# Designing a minibinder against carbon monoxide dehydrogenase

The target is bacterial carbon monoxide dehydrogenase, possibly a single domain of it: MKIDGTYAFKAPQDKVWEIFNTVEYLQEALPGCEKLEEVEPGKYDVYLKIGISAVKGKYKGKFEIADPRPPNSYKLIGEGKGLPGFVKGEALIELSTEGEGTLLAYHGDMQVGGLLAGIGQRMIGGISKMMLEQFFKSIEKIVNQKGNIGG

The starting binder has 91 residues: MSSAAKLVYLFAATFQSFLIAILSALAFLEKKKGEGESVEEAEDKFMELLKEFLKDLQKAVEYLEKDDPEKFKEDVEKAQEKFLKKVLKEQ

Modelled complex:
């Protein structure tokens, strides 16, 4: 399933690059994260315990930041496994300057398998697009925040 | 908090909420199909619940803007619990 789109940020390209390529704090920030381990440069194993009643369980994820070409592009590769299935994906992330801001373009493909495939591609796509749109909208608030002390 | 730290917290919350949404969608749709609802009706109902959930998540972001990541995490967890209660009760 393809997931493609763009988002325009009001921040310089180097700042957007730095923000999207920072993985510090992920273990602290991710609820239920039992372990975050860099197993090779740019490759991470993530171990989650999710306690929601209907889908309580332990999940293992992997992600990789591959082929970085600062401050222009990188590939994000991810996989998550757990009952009742798995999610796999990759995306090419490209940044370019647009006026005084930055255009982020993403070109991705996502695969859902096991019992999770029973949701259907329309729902998976709808949920994904809604959450990505909200995610980028929220990021823009943080990146364009004018209330920074000292900045 | 740096902007980079705030974005890591936002990414983590969004990723976990996405997993919760996908997993709960499976349970919700299976139950509604068993109750005889059309697939389209069940999908529309779930997407409305998801819109409410995302609105609550957006409110929690204000705590990251205020440099309060612990309150952000608390509000995200509350939003996730509220969403799951609605999804499970509407089964």
């Amino acid at each position: 399933m393809k997931i493609d789109g763009t988002y325009a940020f009001k921040a310089p390209q180097d700042k957007v690059w730095e923000i999207f390529n920072t993985v510090e704090y992920l273990q602290e920030a991710l609820p239920g994260c039992e372990k975050l381990e860099e197993v090779e440069p740019g490759k991470y194993d993530v171990y989650l315990k999710i306690g929601i009643s209907a889908v309580k369980g332990k999940y293992k994820g992997k992600f990789e930041i591959a082929d970085p070409r600062p401050p222009n592009s990188y590939k994000l590769i991810g996989e998550g496994k757990g009952l009742p299935g798995f999610v796999k994906g990759e995306a090419l992330i490209e940044l370019s300057t647009e006026g005084e801001g930055t255009l982020l373009a993403y070109h991705g493909d996502m695969q859902v398998g096991g019992l999770l495939a029973g949701i259907g591609q329309r729902m998976i796509g709808g949920i994904s697009k809604m959450m990505l749109e909200q995610f980028f909208k929220s990021i823009e608030k943080i990146v364009n925040q004018k209330g920074n002390i000292g900045g | 908090m740096s902007s980079a730290a705030k974005l890591v917290y936002l990414f983590a919350a969004t990723f976990q909420s996405f997993l919760i949404a996908i997993l709960s969608a499976l349970a919700f749709l299976e139950k509604k199909k068993g109750e005889g609802e059309s697939v389209e009706e069940a999908e529309d109902k779930f997407m409305e619940l998801l819109k409410e959930f995302l609105k609550d998540l957006q409110k929690a972001v204000e705590y990251l803007e205020k440099d309060d990541p612990e309150k952000f995490k608390e509000d995200v967890e509350k939003a996730q619990e509220k969403f799951l209660k609605k999804v499970l009760k509407e089964q």

Below, names such as F135 always denote target residues, while binder residues go by position. The site is largely hydrophobic. Binder helix 1 runs from I19 and I142, past F135, to L115 and I119. Helix 2 follows the target helix bearing R122, M123, I127 and M130, and helix 3 reaches the loop at I52 and A54.

All structures and outcomes are computed, and none has experimental confirmation. Each candidate modifies the running best, and its substitutions carry forward only if it improves on that design.

Candidate 1. Helix 2 takes E to I at position 40, K to L at 51 and L to M at 64. The lysine rests on M130, while the others graze R122 and I142. The change seems to do nothing for predicted binding. Leucine keeps the M130 contact and neither other residue gains a hold, so the added hydrophobicity probably stays unburied.

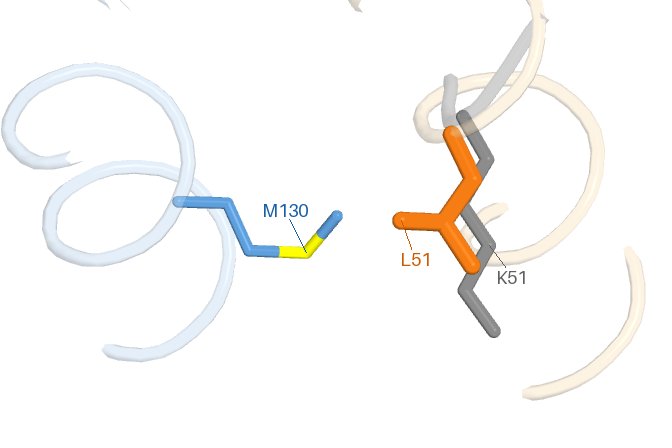
K to L at position 51 beside M130, with the old side chain gray, the new one orange and the target blue. Each close-up shows one of several predicted models, with close polar atoms joined by dashes; some don't hold up in repeat predictions, and the text doesn't count them.

Candidate 2. Helix 1 takes S to N at position 3, F to M at 15 and L to F at 19. The originals only brush I142, L48 and nearby residues. Predicted affinity holds about level. Asparagine reaches I142 and phenylalanine Y59, but methionine finds no steady partner, and losses elsewhere may cancel the gains.

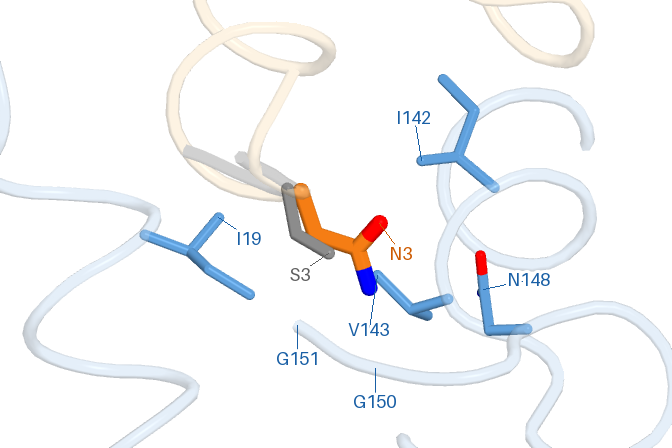
S to N at position 3, with I19, I142, V143 and N148.

Candidate 3. The substitutions are V to N at position 8, I to L at 22 and M to F at 47. Valine touches T22, Y25 and L26, isoleucine L116 and I127, and methionine the stretch from M123 to M130. Swap these in and the binder ends up stronger in prediction, becoming the running best. Asparagine hydrogen-bonds to the T22 backbone, leucine keeps I127, and phenylalanine spans R122, M123, G126 and M130. Glycine's missing side chain plausibly leaves room for the ring, though no substitution can be credited alone.

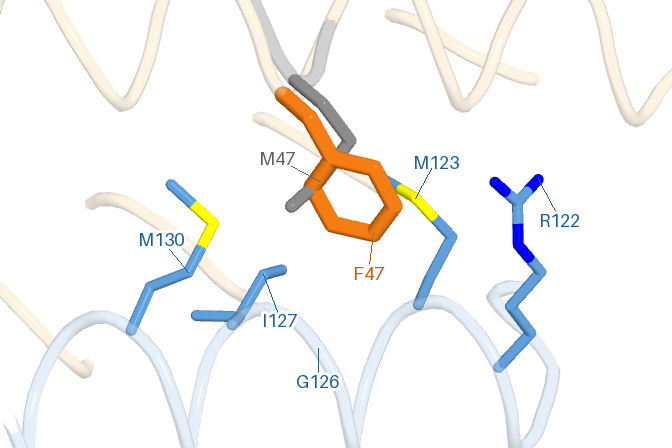
M to F at position 47, with R122, M123, G126, I127 and M130.

Candidate 4. This combines S to W at position 3, F to M at 15 and L to F at 50. Serine skims K15, phenylalanine skims L30 and L48, and leucine sits on I127 and M130. Binding is expected to strengthen, making this the running best. Tryptophan covers E18 and I19, methionine reaches V46 and L48, and phenylalanine adds M131. Broader hydrophobic burial is a likely reason, although methionine at 15 made no steady contact in candidate 2.

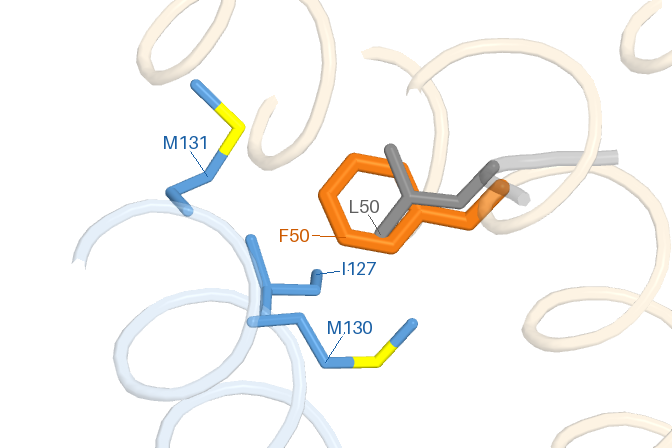
L to F at position 50, with I127, M130 and M131.

Candidate 5. Helix 3 takes E to M at position 77, E to W at 81 and L to F at 88. The glutamates lie by I52 and the leucine on A54. The change seems to leave predicted binding where it was. Methionine finds P31, tryptophan stays on I52 and phenylalanine adds V55, suggesting that extra bulk at this edge earns little.

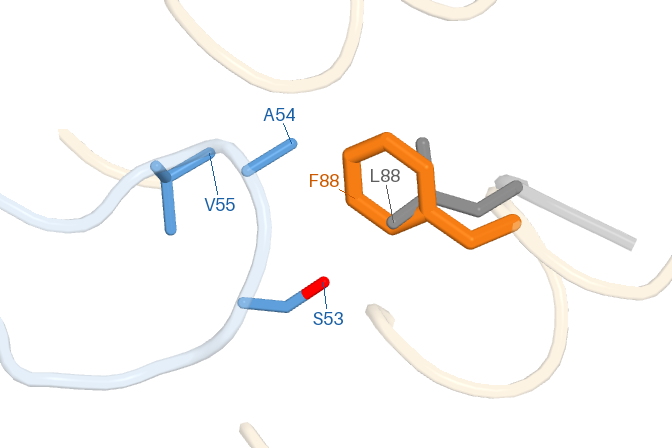
L to F at position 88, with S53, A54 and V55.

Candidate 6. The substitutions are W to N at position 3, N to V at 8 and L to F at 19. Tryptophan covers E18 and I19, asparagine now bonds to the Y25 backbone, and leucine touches I50 and Y59. Together they lower predicted affinity. Position 3 loses its patch, valine cannot make the side-chain hydrogen bond, and phenylalanine keeps only Y59. The first two seem likelier causes, since candidate 2 tolerates that phenylalanine.

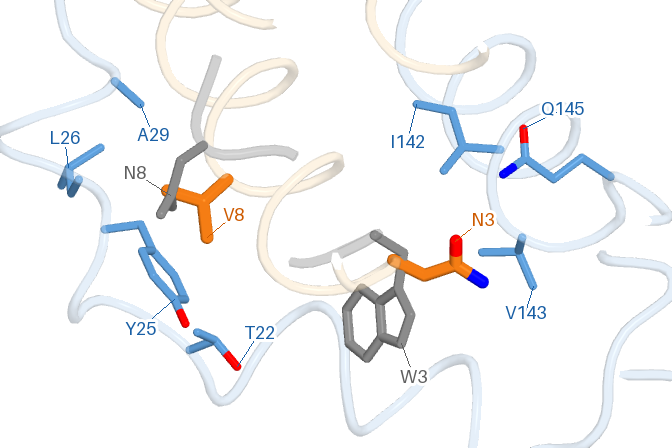
W to N at position 3 and N to V at 8, with T22, Y25, L26 and I142.

Candidate 7. Here we have L to F at position 10, K to M at 51 and E to H at 65. Leucine nestles among F135, S138, I139 and I142, lysine touches M130, and glutamate pairs with K141. The binder ends up weaker in prediction. Positions 10 and 51 keep their partners, while histidine bonds to Q145 but loses the salt bridge. The ring at 10 may crowd its pocket, though the contacts do not establish this.

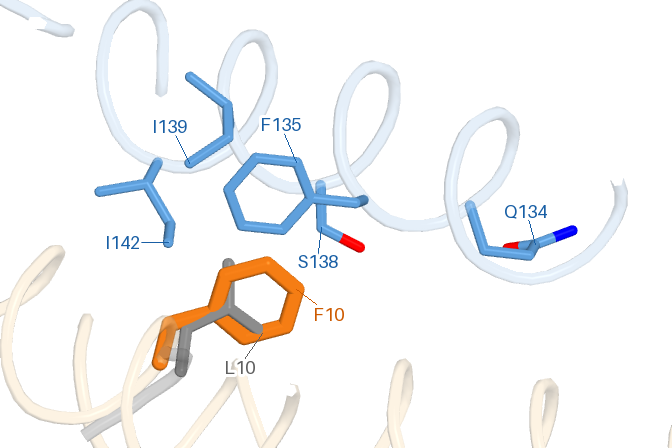
L to F at position 10, with F135, S138, I139 and I142.

Candidate 8. The substitutions are F to M at position 11, L to G at 26 and L to F at 84. The originals touch F135, the L115, L116 and I119 patch, and I52 and V55, respectively. Modelled binding persists about unchanged. Methionine keeps F135, glycine nearly abandons its patch, and phenylalanine covers S53 through V55. Gains elsewhere may offset the loss at 26.

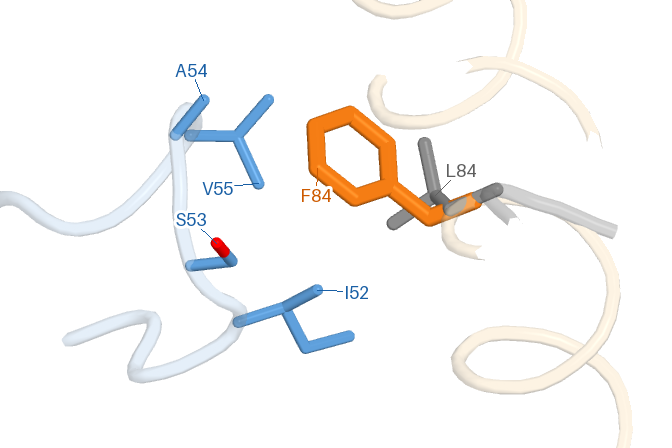
L to F at position 84, with I52, S53, A54 and V55.

Candidate 9. This combines L to M at position 10, A to Y at 25 and Q to F at 80. Leucine occupies the pocket by F135, alanine touches I119 and glutamine I52. The change seems to hurt predicted binding. Methionine lets go of I139 and I142, tyrosine adds M123 and phenylalanine keeps I52. Poorer packing at 10 or crowding at 25 could contribute.

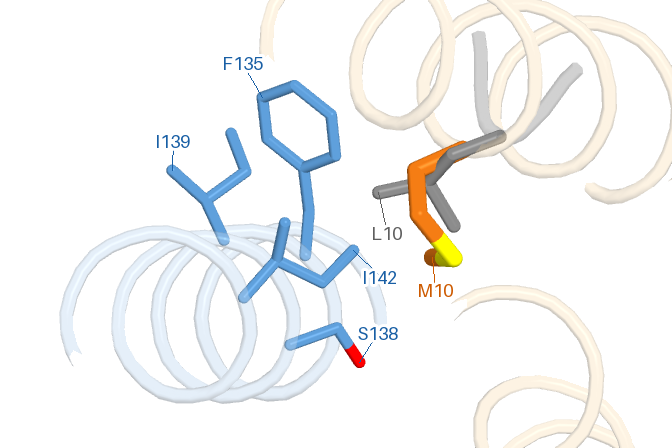
L to M at position 10, with F135, S138, I139 and I142.

Candidate 10. Helix 1 takes W to S at position 3, N to V at 8 and L to P at 23. The originals hold E18 and I19, Y25 and L30, and V55, Y59 and P84, respectively. Predicted affinity falls. The tryptophan patch and asparagine bond vanish, as in candidate 6, which suggests at least one matters. Proline trades Y59 for L116 and may also distort the helix.

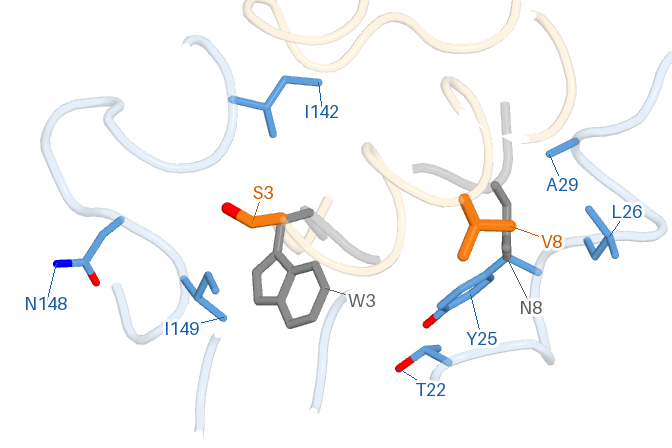
W to S at position 3 and N to V at 8, with T22, Y25, L26, I142 and N148.

Candidate 11. The substitutions are L to N at position 10, D to P at 44 and E to Q at 65. Leucine sits by F135, and the acids form salt bridges with R122 and K141. The binder is predicted to bind much like the running best. Asparagine bonds to the F135 backbone, glutamine bonds to Q145 and proline makes no steady contact. Both bridges appear dispensable, and the new bond at 10 may compensate for lost packing.

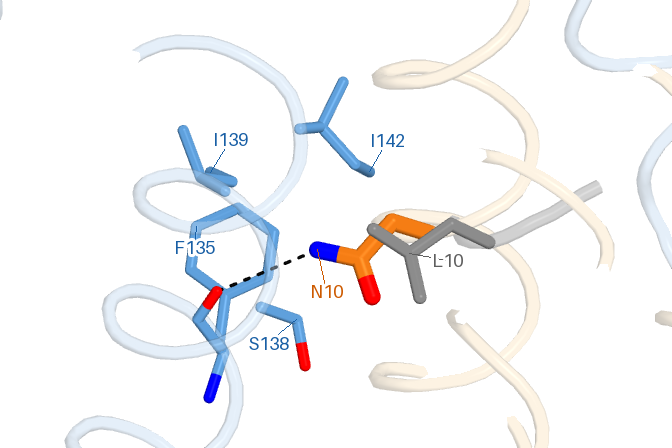
L to N at position 10, with F135, S138, I139 and I142.

Candidate 12. Helix 2 takes D to Q at position 44, F to S at 46 and L to Q at 64. Aspartate pairs with R122, phenylalanine lies on M123 and I127, and leucine grazes I142. Binding is expected to weaken sharply. Neither glutamine holds the target, and serine keeps only M123. Since candidate 11 tolerates losing the bridge at 44, removing the ring is the leading suspect.

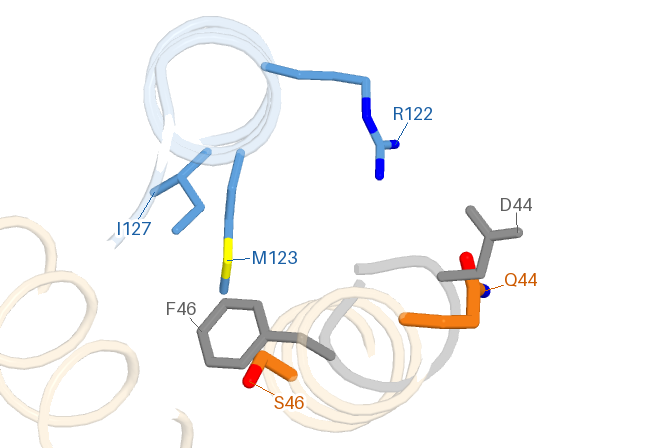
F to S at position 46 and D to Q at 44, with R122, M123 and I127.

Candidate 13. This combines Y to V at position 9, L to R at 22 and E to V at 43. Tyrosine touches P31, leucine I119 and I127, and glutamate R122 and M123. The change seems to hurt predicted binding badly. The valines lose P31 and the R122 salt bridge, while arginine pushes toward V87 and I124. Burying a charge among hydrophobic residues is probably costly, though it is not tested alone.

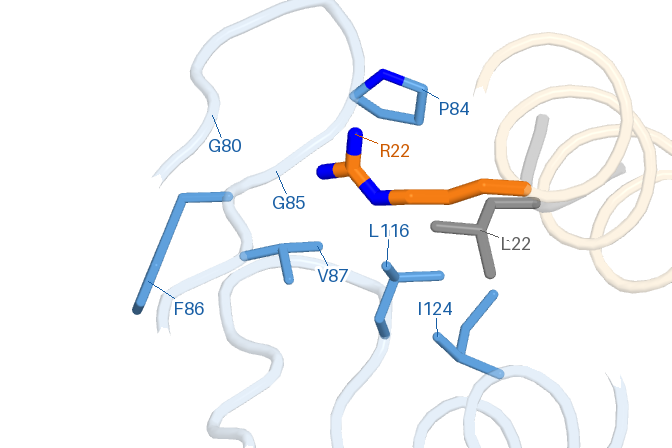
L to R at position 22, with P84, V87, L116 and I124.

Candidate 14. Helix 1 takes L to I at position 7, Y to M at 9 and A to M at 12. Leucine touches I19, I139 and I142, tyrosine P31 and alanine L30. Predicted affinity barely moves. Isoleucine keeps the same partners, position 9 shifts to A29 and position 12 adds V46. These sites seem to accept varied nonpolar shapes.

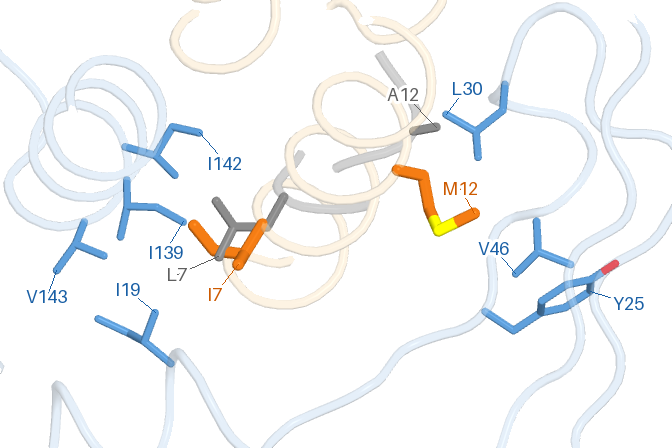
L to I at position 7 and A to M at 12, with I19, L30, V46, I139 and I142.

Candidate 15. The substitutions are E to D at position 43, E to K at 65 and L to V at 84. The glutamates pair with R122 and K141, and leucine touches I52 and V55. The binder ends up about as strong in prediction. Aspartate preserves its salt bridge and valine keeps I52. Lysine loses K141 but retains a backbone bond to Q145, so charge at 65 appears unimportant.

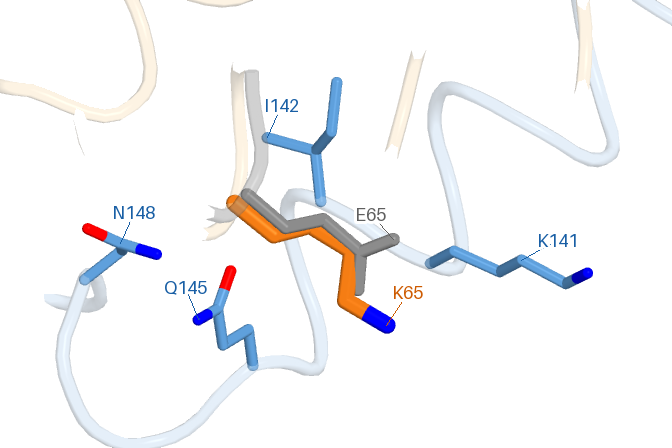
E to K at position 65, with K141, I142, Q145 and N148.

Candidate 16. This combines S to T at position 17, F to Y at 46 and K to H at 51. Serine grazes M131, phenylalanine lies on M123 and I127, and lysine on M130. Modelled binding stays roughly the same. Threonine settles on M131, histidine loosens from M130, and tyrosine keeps both partners, consistent with the ring being what matters at 46.

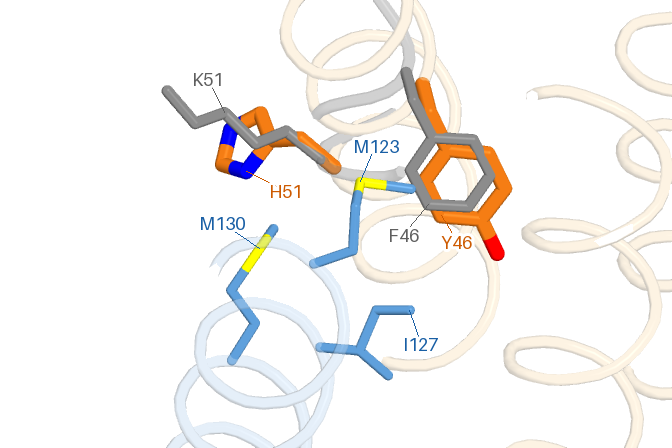
F to Y at position 46 and K to H at 51, with M123, I127 and M130.

The overall best is candidate 4, which includes candidate 3's substitutions and is predicted to bind better than the start, with a confidently modelled interface: MSWAAKLNYLFAATMQSFLIALLSALAFLEKKKGEGESVEEAEDKFFELFKEFLKDLQKAVEYLEKDDPEKFKEDVEKAQEKFLKKVLKEQ

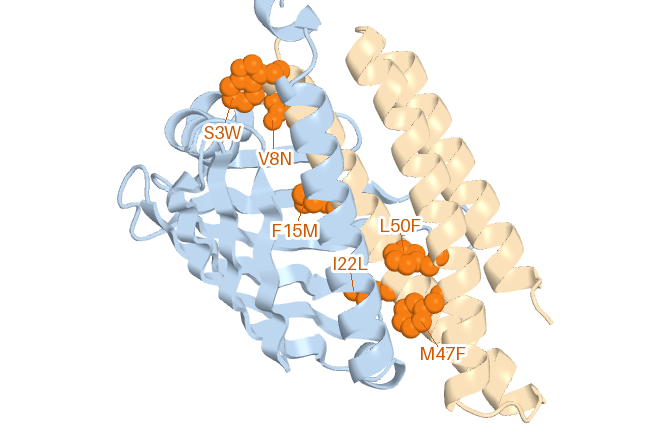
The final complex, with the target pale blue, the binder pale orange and side chains that differ from the start as orange spheres.

Because the substitutions come in groups, single-position lessons remain inferences. The predictions favor aromatic side chains at binder positions 46, 47 and 50 against the target's M123 to M131 surface, with leucine at 22 beside them and an acid at 43 facing R122. Along helix 1, they favor tryptophan at 3 over E18 and I19, asparagine at 8 bonding to the backbone near Y25, and leucine or asparagine at 10. Extra bulk on helix 3 and the salt bridges at 44 and 65 seem to offer little. The predictions argue against a charge at 22, a small polar residue at 46 and giving up the tryptophan and asparagine at 3 and 8 together, and more tentatively against proline at 23 or phenylalanine or methionine at 10.